The target was TsaE, the tRNA threonylcarbamoyladenosine biosynthesis protein of Borreliella burgdorferi.

Target sequence: MILEFKSEKKMINFSKSFFYPLPIGKIFVLSGDMGSGKTSFLKGLALNLGISYFTSPTYNIVNVYDFINFKFYHIDLYRVSSLEEFELVGGLEILMDLDSIIAIEWPQIALSIVPKDRLFSLTFKIVGSGRVVELNG

Starting minibinder: DRERRKREQKERIREFYERFKRDAENGADPSREYSISFEDDDDGDDDPITITLPAGAWSSLSKEYWDGFFDRVIEMV

Computed backbone of the complex, before any changes:
Amino acid sequence: MILEFKSEKKMINFSKSFFYPLPIGKIFVLSGDMGSGKTSFLKGLALNLGISYFTSPTYNIVNVYDFINFKFYHIDLYRVSSLEEFELVGGLEILMDLDSIIAIEWPQIALSIVPKDRLFSLTFKIVGSGRVVELNG
Amino acid sequence: DRERRKREQKERIREFYERFKRDAENGADPSREYSISFEDDDDGDDDPITITLPAGAWSSLSKEYWDGFFDRVIEMV
Repeated sequence: MILEFKSEKKMINFSKSFFYPLPIGKIFVLSGDMGSGKTSFLKGLALNLGISYFTSPTYNIVNVYDFINFKFYHIDLYRVSSLEEFELVGGLEILMDLDSIIAIEWPQIALSIVPKDRLFSLTFKIVGSGRVVELNG
Repeated sequence: DRERRKREQKERIREFYERFKRDAENGADPSREYSISFEDDDDGDDDPITITLPAGAWSSLSKEYWDGFFDRVIEMV
């Protein structure tokens, strides 16, 4: 599926509809250049969850949002150079949490261990002032 | 008149979805593509949103997901 937006604002507003109902049990991997809209697209999920402060965990690798019946894990692997580093932050335990929502920005180093039956791959591209999002199933 | 235009877009999106679903369930070429452009209900901004679907995308997600997704898209209009 390919989604085309003329602006980042259009993409963010659309993302609320993409992440509803809440995708519990799913793992989203988000690829694309810096500023392509990965974190911005996740704002639709954050809004649906009632999260007020939503930023990429680029330096701390993992943000965890606790809800009554599930967790949301927001992961940014931009600064992670090995699977060992991902494991050190609890990455394997996170992937085994079947009652969670998981979003991984810069997923390349971890792709081989993401369970394919839970995986949604999103690729983000800048086109002028607009954005393109490709869902690879 | 604005309400008529919104109703017409909703009908186009609904017909687009029914065609995508019907053709995919009837064994259409997985690489055949369907595309729709529409304007959301965003004040002062008429720039379209475009959805492009290959027929093969139908099997990658559940019917329940697709039904819900297009219901939400229709509500954006």

All structures and binding outcomes described here were predicted by computation, and none was measured.

## Round 1: Ile49 and Ser60

Following the binder mutations Ile49 to Gln and Ser60 to Glu, the complex was predicted to be far less stable than with the starting design, which remained the reference. Ile49, on the binder's second strand, had rested against target Phe5, Lys10 and Phe14, whereas Ser60, in its second helix, had only grazed target Gly137. The mutant could not be placed reliably on the target. A polar amide probably suited the two aromatic rings poorly, although Glu60 may have shared the blame.

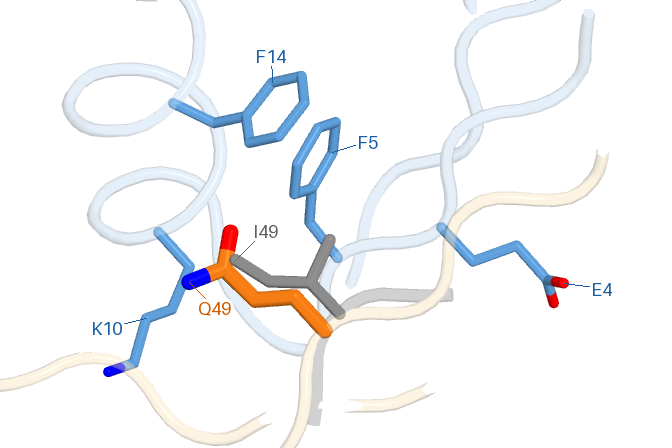
Ile49 to Gln, with the old side chain in gray, the new one in orange, and target Glu4, Phe5, Lys10 and Phe14 in blue. Dashes in these pictures mark polar contacts in a single prediction; the description keeps to bonds found in a majority of the models.

## Round 2: Asp40 and Ile49

Computed against the reference, Asp40 to Gln with Ile49 to Tyr was negative for binding and was dropped. Loop residue 40 exchanged its salt bridge to target Lys10 for a hydrogen bond to target Asn13. Tyr49 kept the isoleucine's partners and also bonded to Asn13, but binder Asp45 lost its hold on Lys10. The new hydrogen bonds apparently did not make up for a disturbed loop or a bulkier residue 49.

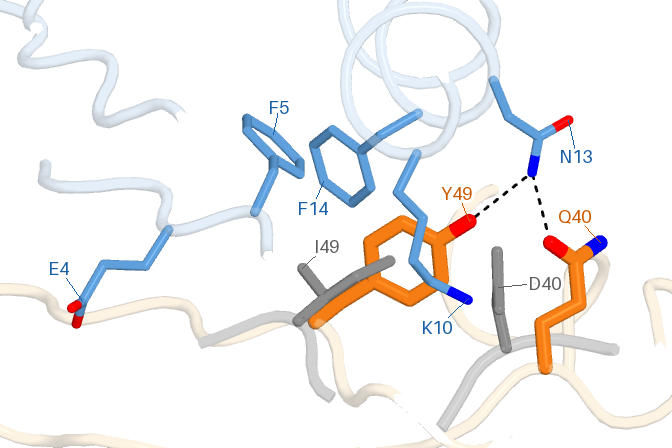
Ile49 to Tyr and Asp40 to Gln, near target Phe5, Lys10, Asn13 and Phe14.

## Round 3: Asp42 and Asp45

Introducing Asp42 to Gln and Asp45 to Tyr into the same binder loop decreased predicted affinity, so the reference stood. Gln42 settled against target Asn13, but Tyr45 found no lasting partner, whereas Asp45 had touched target Lys10 and made a backbone hydrogen bond with it. Removing two negative charges beside a lysine-rich surface plausibly contributed.

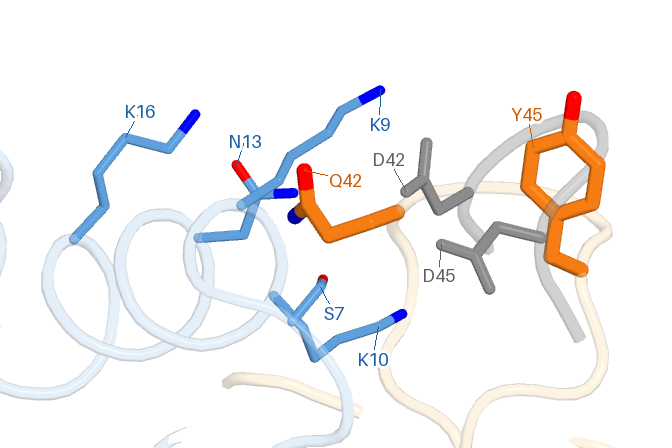
Asp42 to Gln and Asp45 to Tyr, near target Lys9, Lys10 and Asn13.

## Round 4: Arg32 and Ser60

The mutant carrying Arg32 to Ser and Ser60 to Leu showed enhanced binding in the prediction and became the reference. Loop residue 32 had no persistent target contact in either form. Leu60 reached beyond target Gly137 to brush Met1, Leu135 and Asn136, and binder Tyr65 gained a hydrogen bond to the backbone of target Phe18. A larger nonpolar side chain may have covered this patch better, but the contacts were light and the mutations were not tested separately.

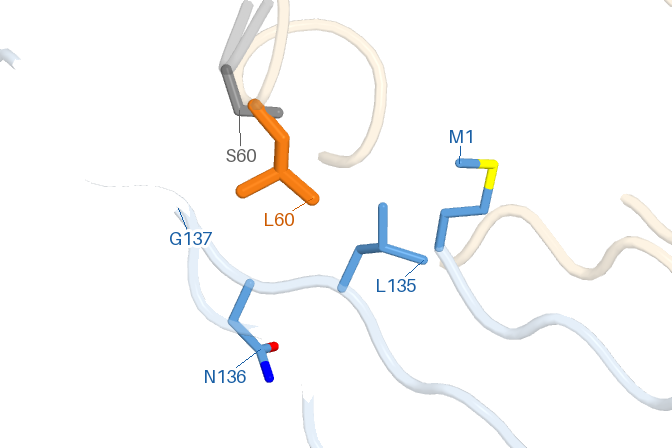
Ser60 to Leu, near target Met1, Leu135, Asn136 and Gly137.

## Round 5: Leu61 and Tyr65

Leu61 to Phe with Tyr65 to Trp was worth a look, because it improved modelled binding, and both were carried forward. Leu61, in a binder loop, had leaned on target Phe120, and Phe61 added Phe18 and Leu135. In the third helix, Trp65 traded the tyrosine's hydrogen bond for packing against target Phe18. Binder Leu60 also closed onto Leu135. The larger rings seemed to fit this hydrophobic cluster more fully.

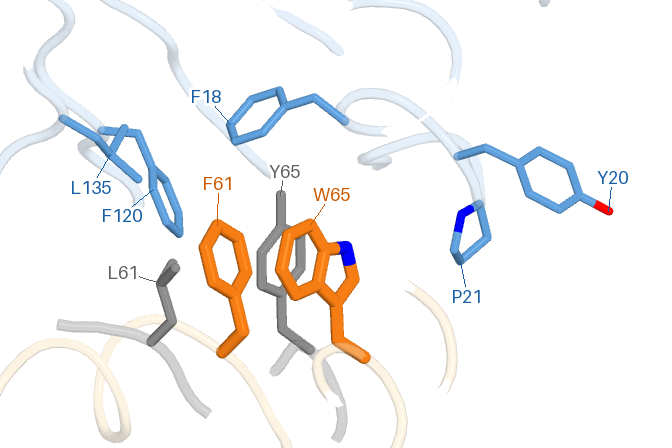
Leu61 to Phe and Tyr65 to Trp, near target Phe18, Phe120 and Leu135.

## Round 6: Asp45 and Thr50

Predicted binding after Asp45 to Tyr and Thr50 to Trp was slightly worse than that of the reference, and neither was kept. On the binder strand, Trp50 preserved the backbone hydrogen bond and packing with target Glu4. Tyr45 only skimmed target Lys10, giving up the aspartate's salt bridge and hydrogen bond. As in round 3, this suggested that an acid served position 45 better than a ring.

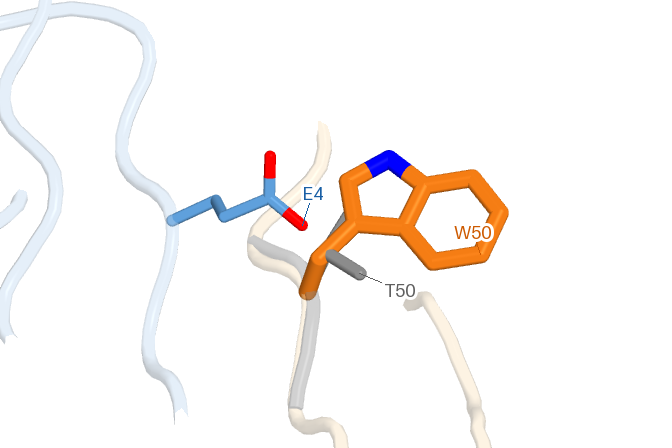
Thr50 to Trp, beside target Glu4.

## Round 7: Thr50 and Arg72

Following Thr50 to Asp and Arg72 to Val, the modelled complex was far less stable, and the pair was rejected. Asp50 maintained the strand pairing but placed a negative charge next to target Glu4. In the binder's third helix, Val72 still touched target Ser17 and Tyr20 but could not donate the arginine's hydrogen bonds to their backbones. Charge repulsion, the missing bonds or both could have caused the decline.

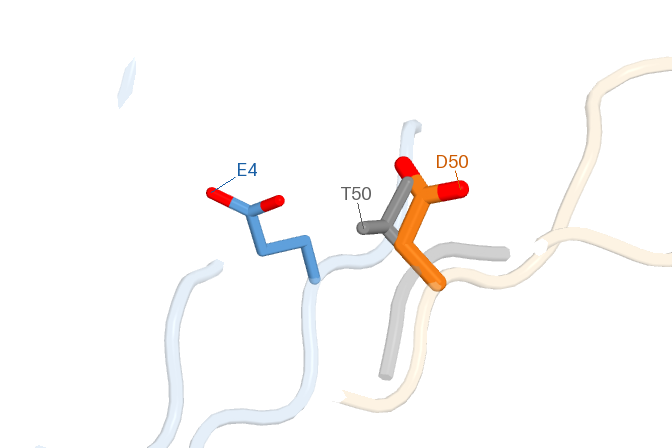
Thr50 to Asp, beside target Glu4.

## Round 8: Phe69

Phe69 to Tyr, computed alone against the reference, came out negative for binding and was discarded. This third-helix residue kept its contacts with target Met1 and Phe14 and added Ser17 and Phe18, while binder Ile51 lost touch with Phe14. The only chemical difference was a hydroxyl group, which was probably costly to bury in such nonpolar surroundings despite the added contacts.

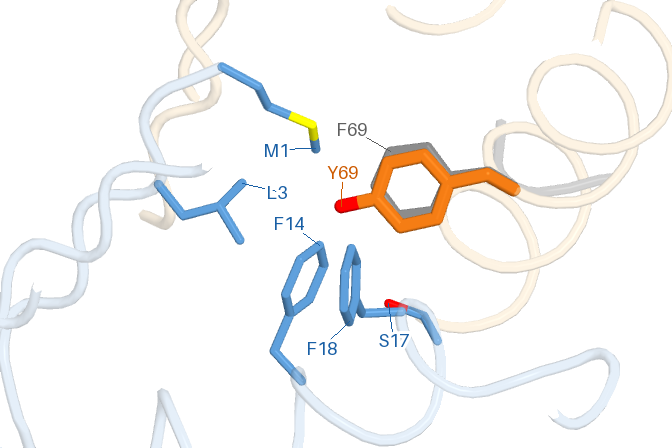
Phe69 to Tyr, among target Met1, Leu3, Phe14, Ser17 and Phe18.

## Round 9: Asp40 and Met76

Introducing Asp40 to Pro and Met76 to Leu slightly increased the binder's expected affinity, giving a new reference. Pro40 surrendered the salt bridge to target Lys10, and Leu76, near the end of the third helix, lay against target Phe14 as methionine had. The contacts did not explain the gain. Proline may have stiffened the loop, or leucine may have offered similar packing with less flexibility to lose.

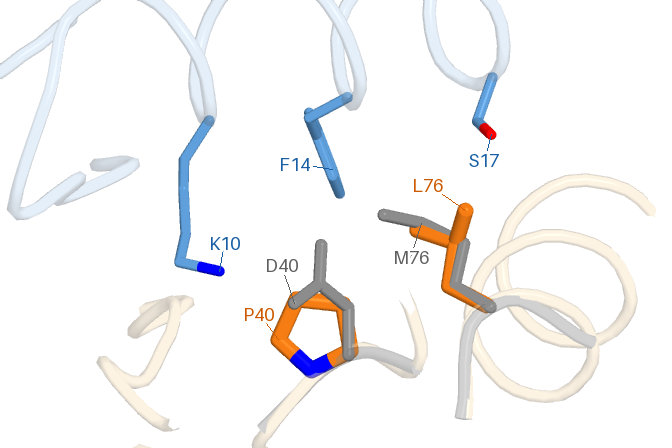
Met76 to Leu and Asp40 to Pro, near target Lys10, Phe14 and Ser17.

## Round 10: Pro48 and Ala57

In the mutant with Pro48 to Lys and Ala57 to Glu, predicted binding was greatly diminished, and the reference stayed. Pro48, just before the second strand, had sat against target Lys6, but lysine made only glancing contact and brought a like charge. Glu57, in the second helix, gained packing and a hydrogen bond to the backbone of target Met1, yet binder Leu60 and Phe61 lost contact with target Leu135 and Phe18, respectively. Either mutation may have unsettled the hydrophobic fit.

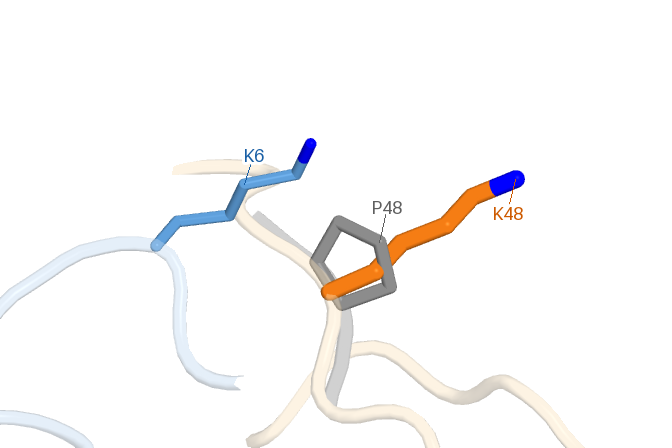
Pro48 to Lys, beside target Lys6.

## Round 11: Phe38 and Pro40

Phe38 to Asn with Pro40 to Tyr merited attention because it severely impaired computed binding, and it was not retained. Phe38, on the binder's first strand, had lightly touched target Phe14, and asparagine lost even that contact. Tyr40 gained a backbone hydrogen bond with target Lys10. These small changes hardly explained so large a loss, so the original residues may have mattered for the binder's own shape.

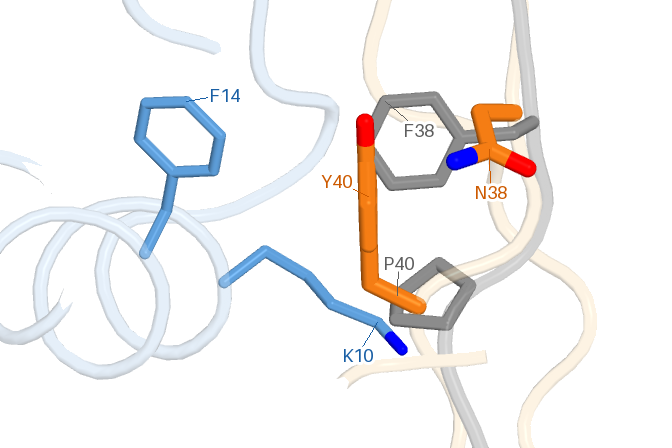
Pro40 to Tyr and Phe38 to Asn, near target Lys10 and Phe14.

## Round 12: Asp43 and Asp47

After the loop mutations Asp43 to Trp and Asp47 to Tyr, binding was predicted to be far worse than that of the reference, which was kept. Trp43 lost a faint contact with target Lys9, while Tyr47 still lay against target Lys6 and Lys10. Elsewhere, binder Ile49, Leu60 and Phe61 each lost a hydrophobic partner. Replacing small acids with bulky rings may have both reduced charge attraction and shifted the binder.

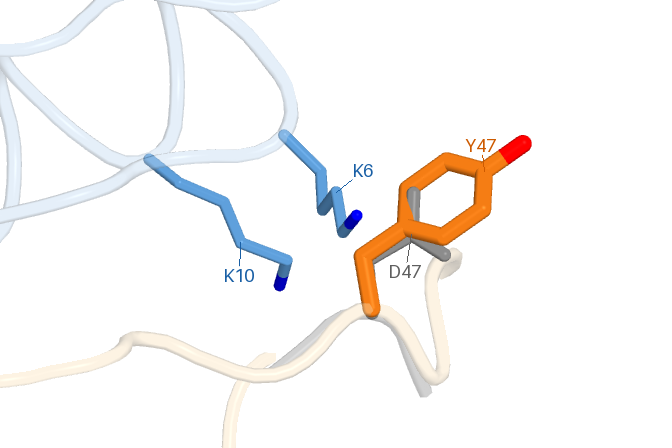
Asp47 to Tyr, near target Lys6 and Lys10.

## Round 13: Phe38 and Ile51

Following Phe38 to Leu and Ile51 to Met, the predicted complex was much less stable, and both were set aside. Leu38 still grazed target Phe14, and Met51 met target Met1 and Leu3 as before, so the direct contacts offered no explanation. Binder Trp66, however, lost contact with Met1. The ring at 38, also removed in round 11, or the strand-favoring branched side chain at 51 may have supported the binding surface.

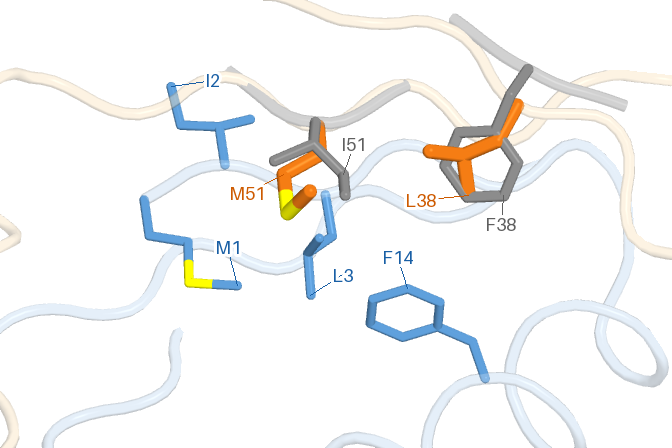
Ile51 to Met and Phe38 to Leu, near target Met1, Leu3 and Phe14.

## Round 14: Asp47

Compared with the reference, Asp47 to Ser had an essentially flat effect on computed binding and was not adopted. Ser47 stayed against target Lys6 and made a backbone hydrogen bond with target Lys10 in place of packing. The charge at this loop position therefore seemed dispensable, which pointed to tyrosine's bulk or the mutation at 43 as the trouble in round 12.

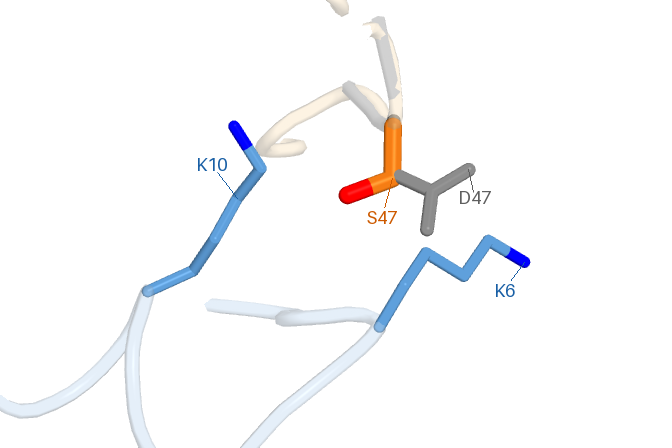
Asp47 to Ser, near target Lys6 and Lys10.

## Round 15: Thr52 and Leu76

Introducing Thr52 to Met and Leu76 to Ile left predicted affinity about unchanged, and the reference stood. Met52 kept the strand's backbone hydrogen bond to target Ile2 and added packing against it, while Ile76 remained on target Phe14. This tolerance made sense if position 52 worked mainly through its backbone and position 76 mainly needed a nonpolar side chain.

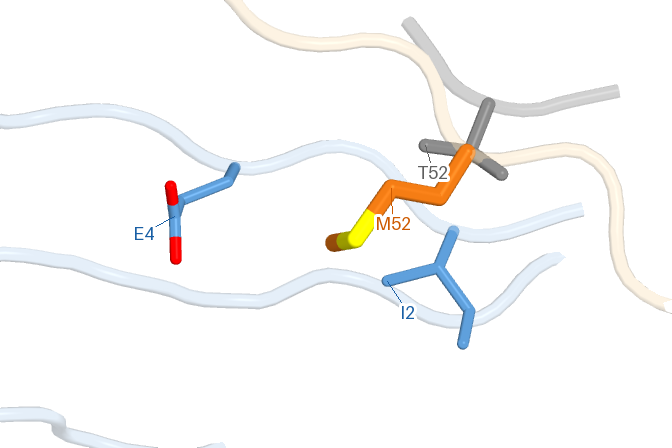
Thr52 to Met, near target Ile2 and Glu4.

## Round 16: Pro54

The Pro54 to Ser mutant showed slightly enhanced binding in the model and became the reference. Proline, on the second strand, had just reached target Met1, whereas serine made no consistent target contact. Binder Ile51 regained its contact with target Phe14. Any benefit was probably indirect, perhaps from a strand relieved of proline's backbone constraint.

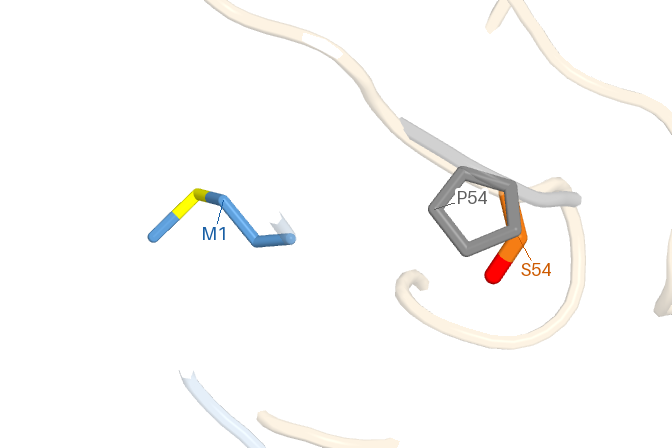
Pro54 to Ser, beside target Met1.

## What the predictions favored

The best design came from round 16 and was predicted to bind far better than the start, with a confidently modelled interface. It carried Arg32 to Ser, Asp40 to Pro, Pro54 to Ser, Ser60 to Leu, Leu61 to Phe, Tyr65 to Trp and Met76 to Leu.

Final sequence: DRERRKREQKERIREFYERFKRDAENGADPSSEYSISFEPDDDGDDDPITITLSAGAWSLFSKEWWDGFFDRVIELV

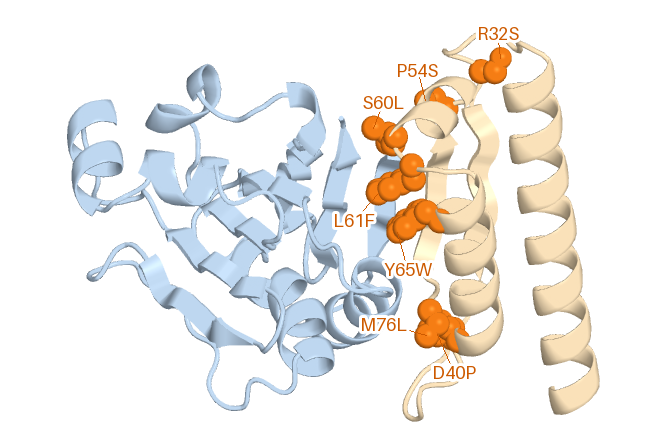
The whole final complex, with the target in pale blue, the binder in pale orange and the side chains that differ from the start as orange spheres.

The predictions favored a binder strand paired through the backbones of residues 50 and 52 with target Glu4 and Ile2, beside a broad hydrophobic face. Binder Ile49, Ile51, Leu53, Trp66, Phe69, Val73 and Leu76 together covered target Met1, Leu3, Phe5 and Phe14. The clearest gains came when leucine at 60 and large aromatics at 61 and 65 extended this face over target Phe18, Phe120 and Leu135.

At the rim, the favored design had acids at 42 and 45 facing target Lys10, proline at 48 against target Lys6, and arginine at 72 bonding to the backbones of target Ser17 and Tyr20. Binder position 47 accepted either aspartate or serine, and positions 52 and 76 tolerated nonpolar replacements.

The predictions disfavored a hydroxyl on the ring at binder position 69. On the less certain evidence of paired mutations, they also argued against glutamine or tyrosine at 49, aromatics in place of the loop aspartates, like charges beside target Glu4 or Lys6, and replacing binder Phe38, Ile51 or Arg72.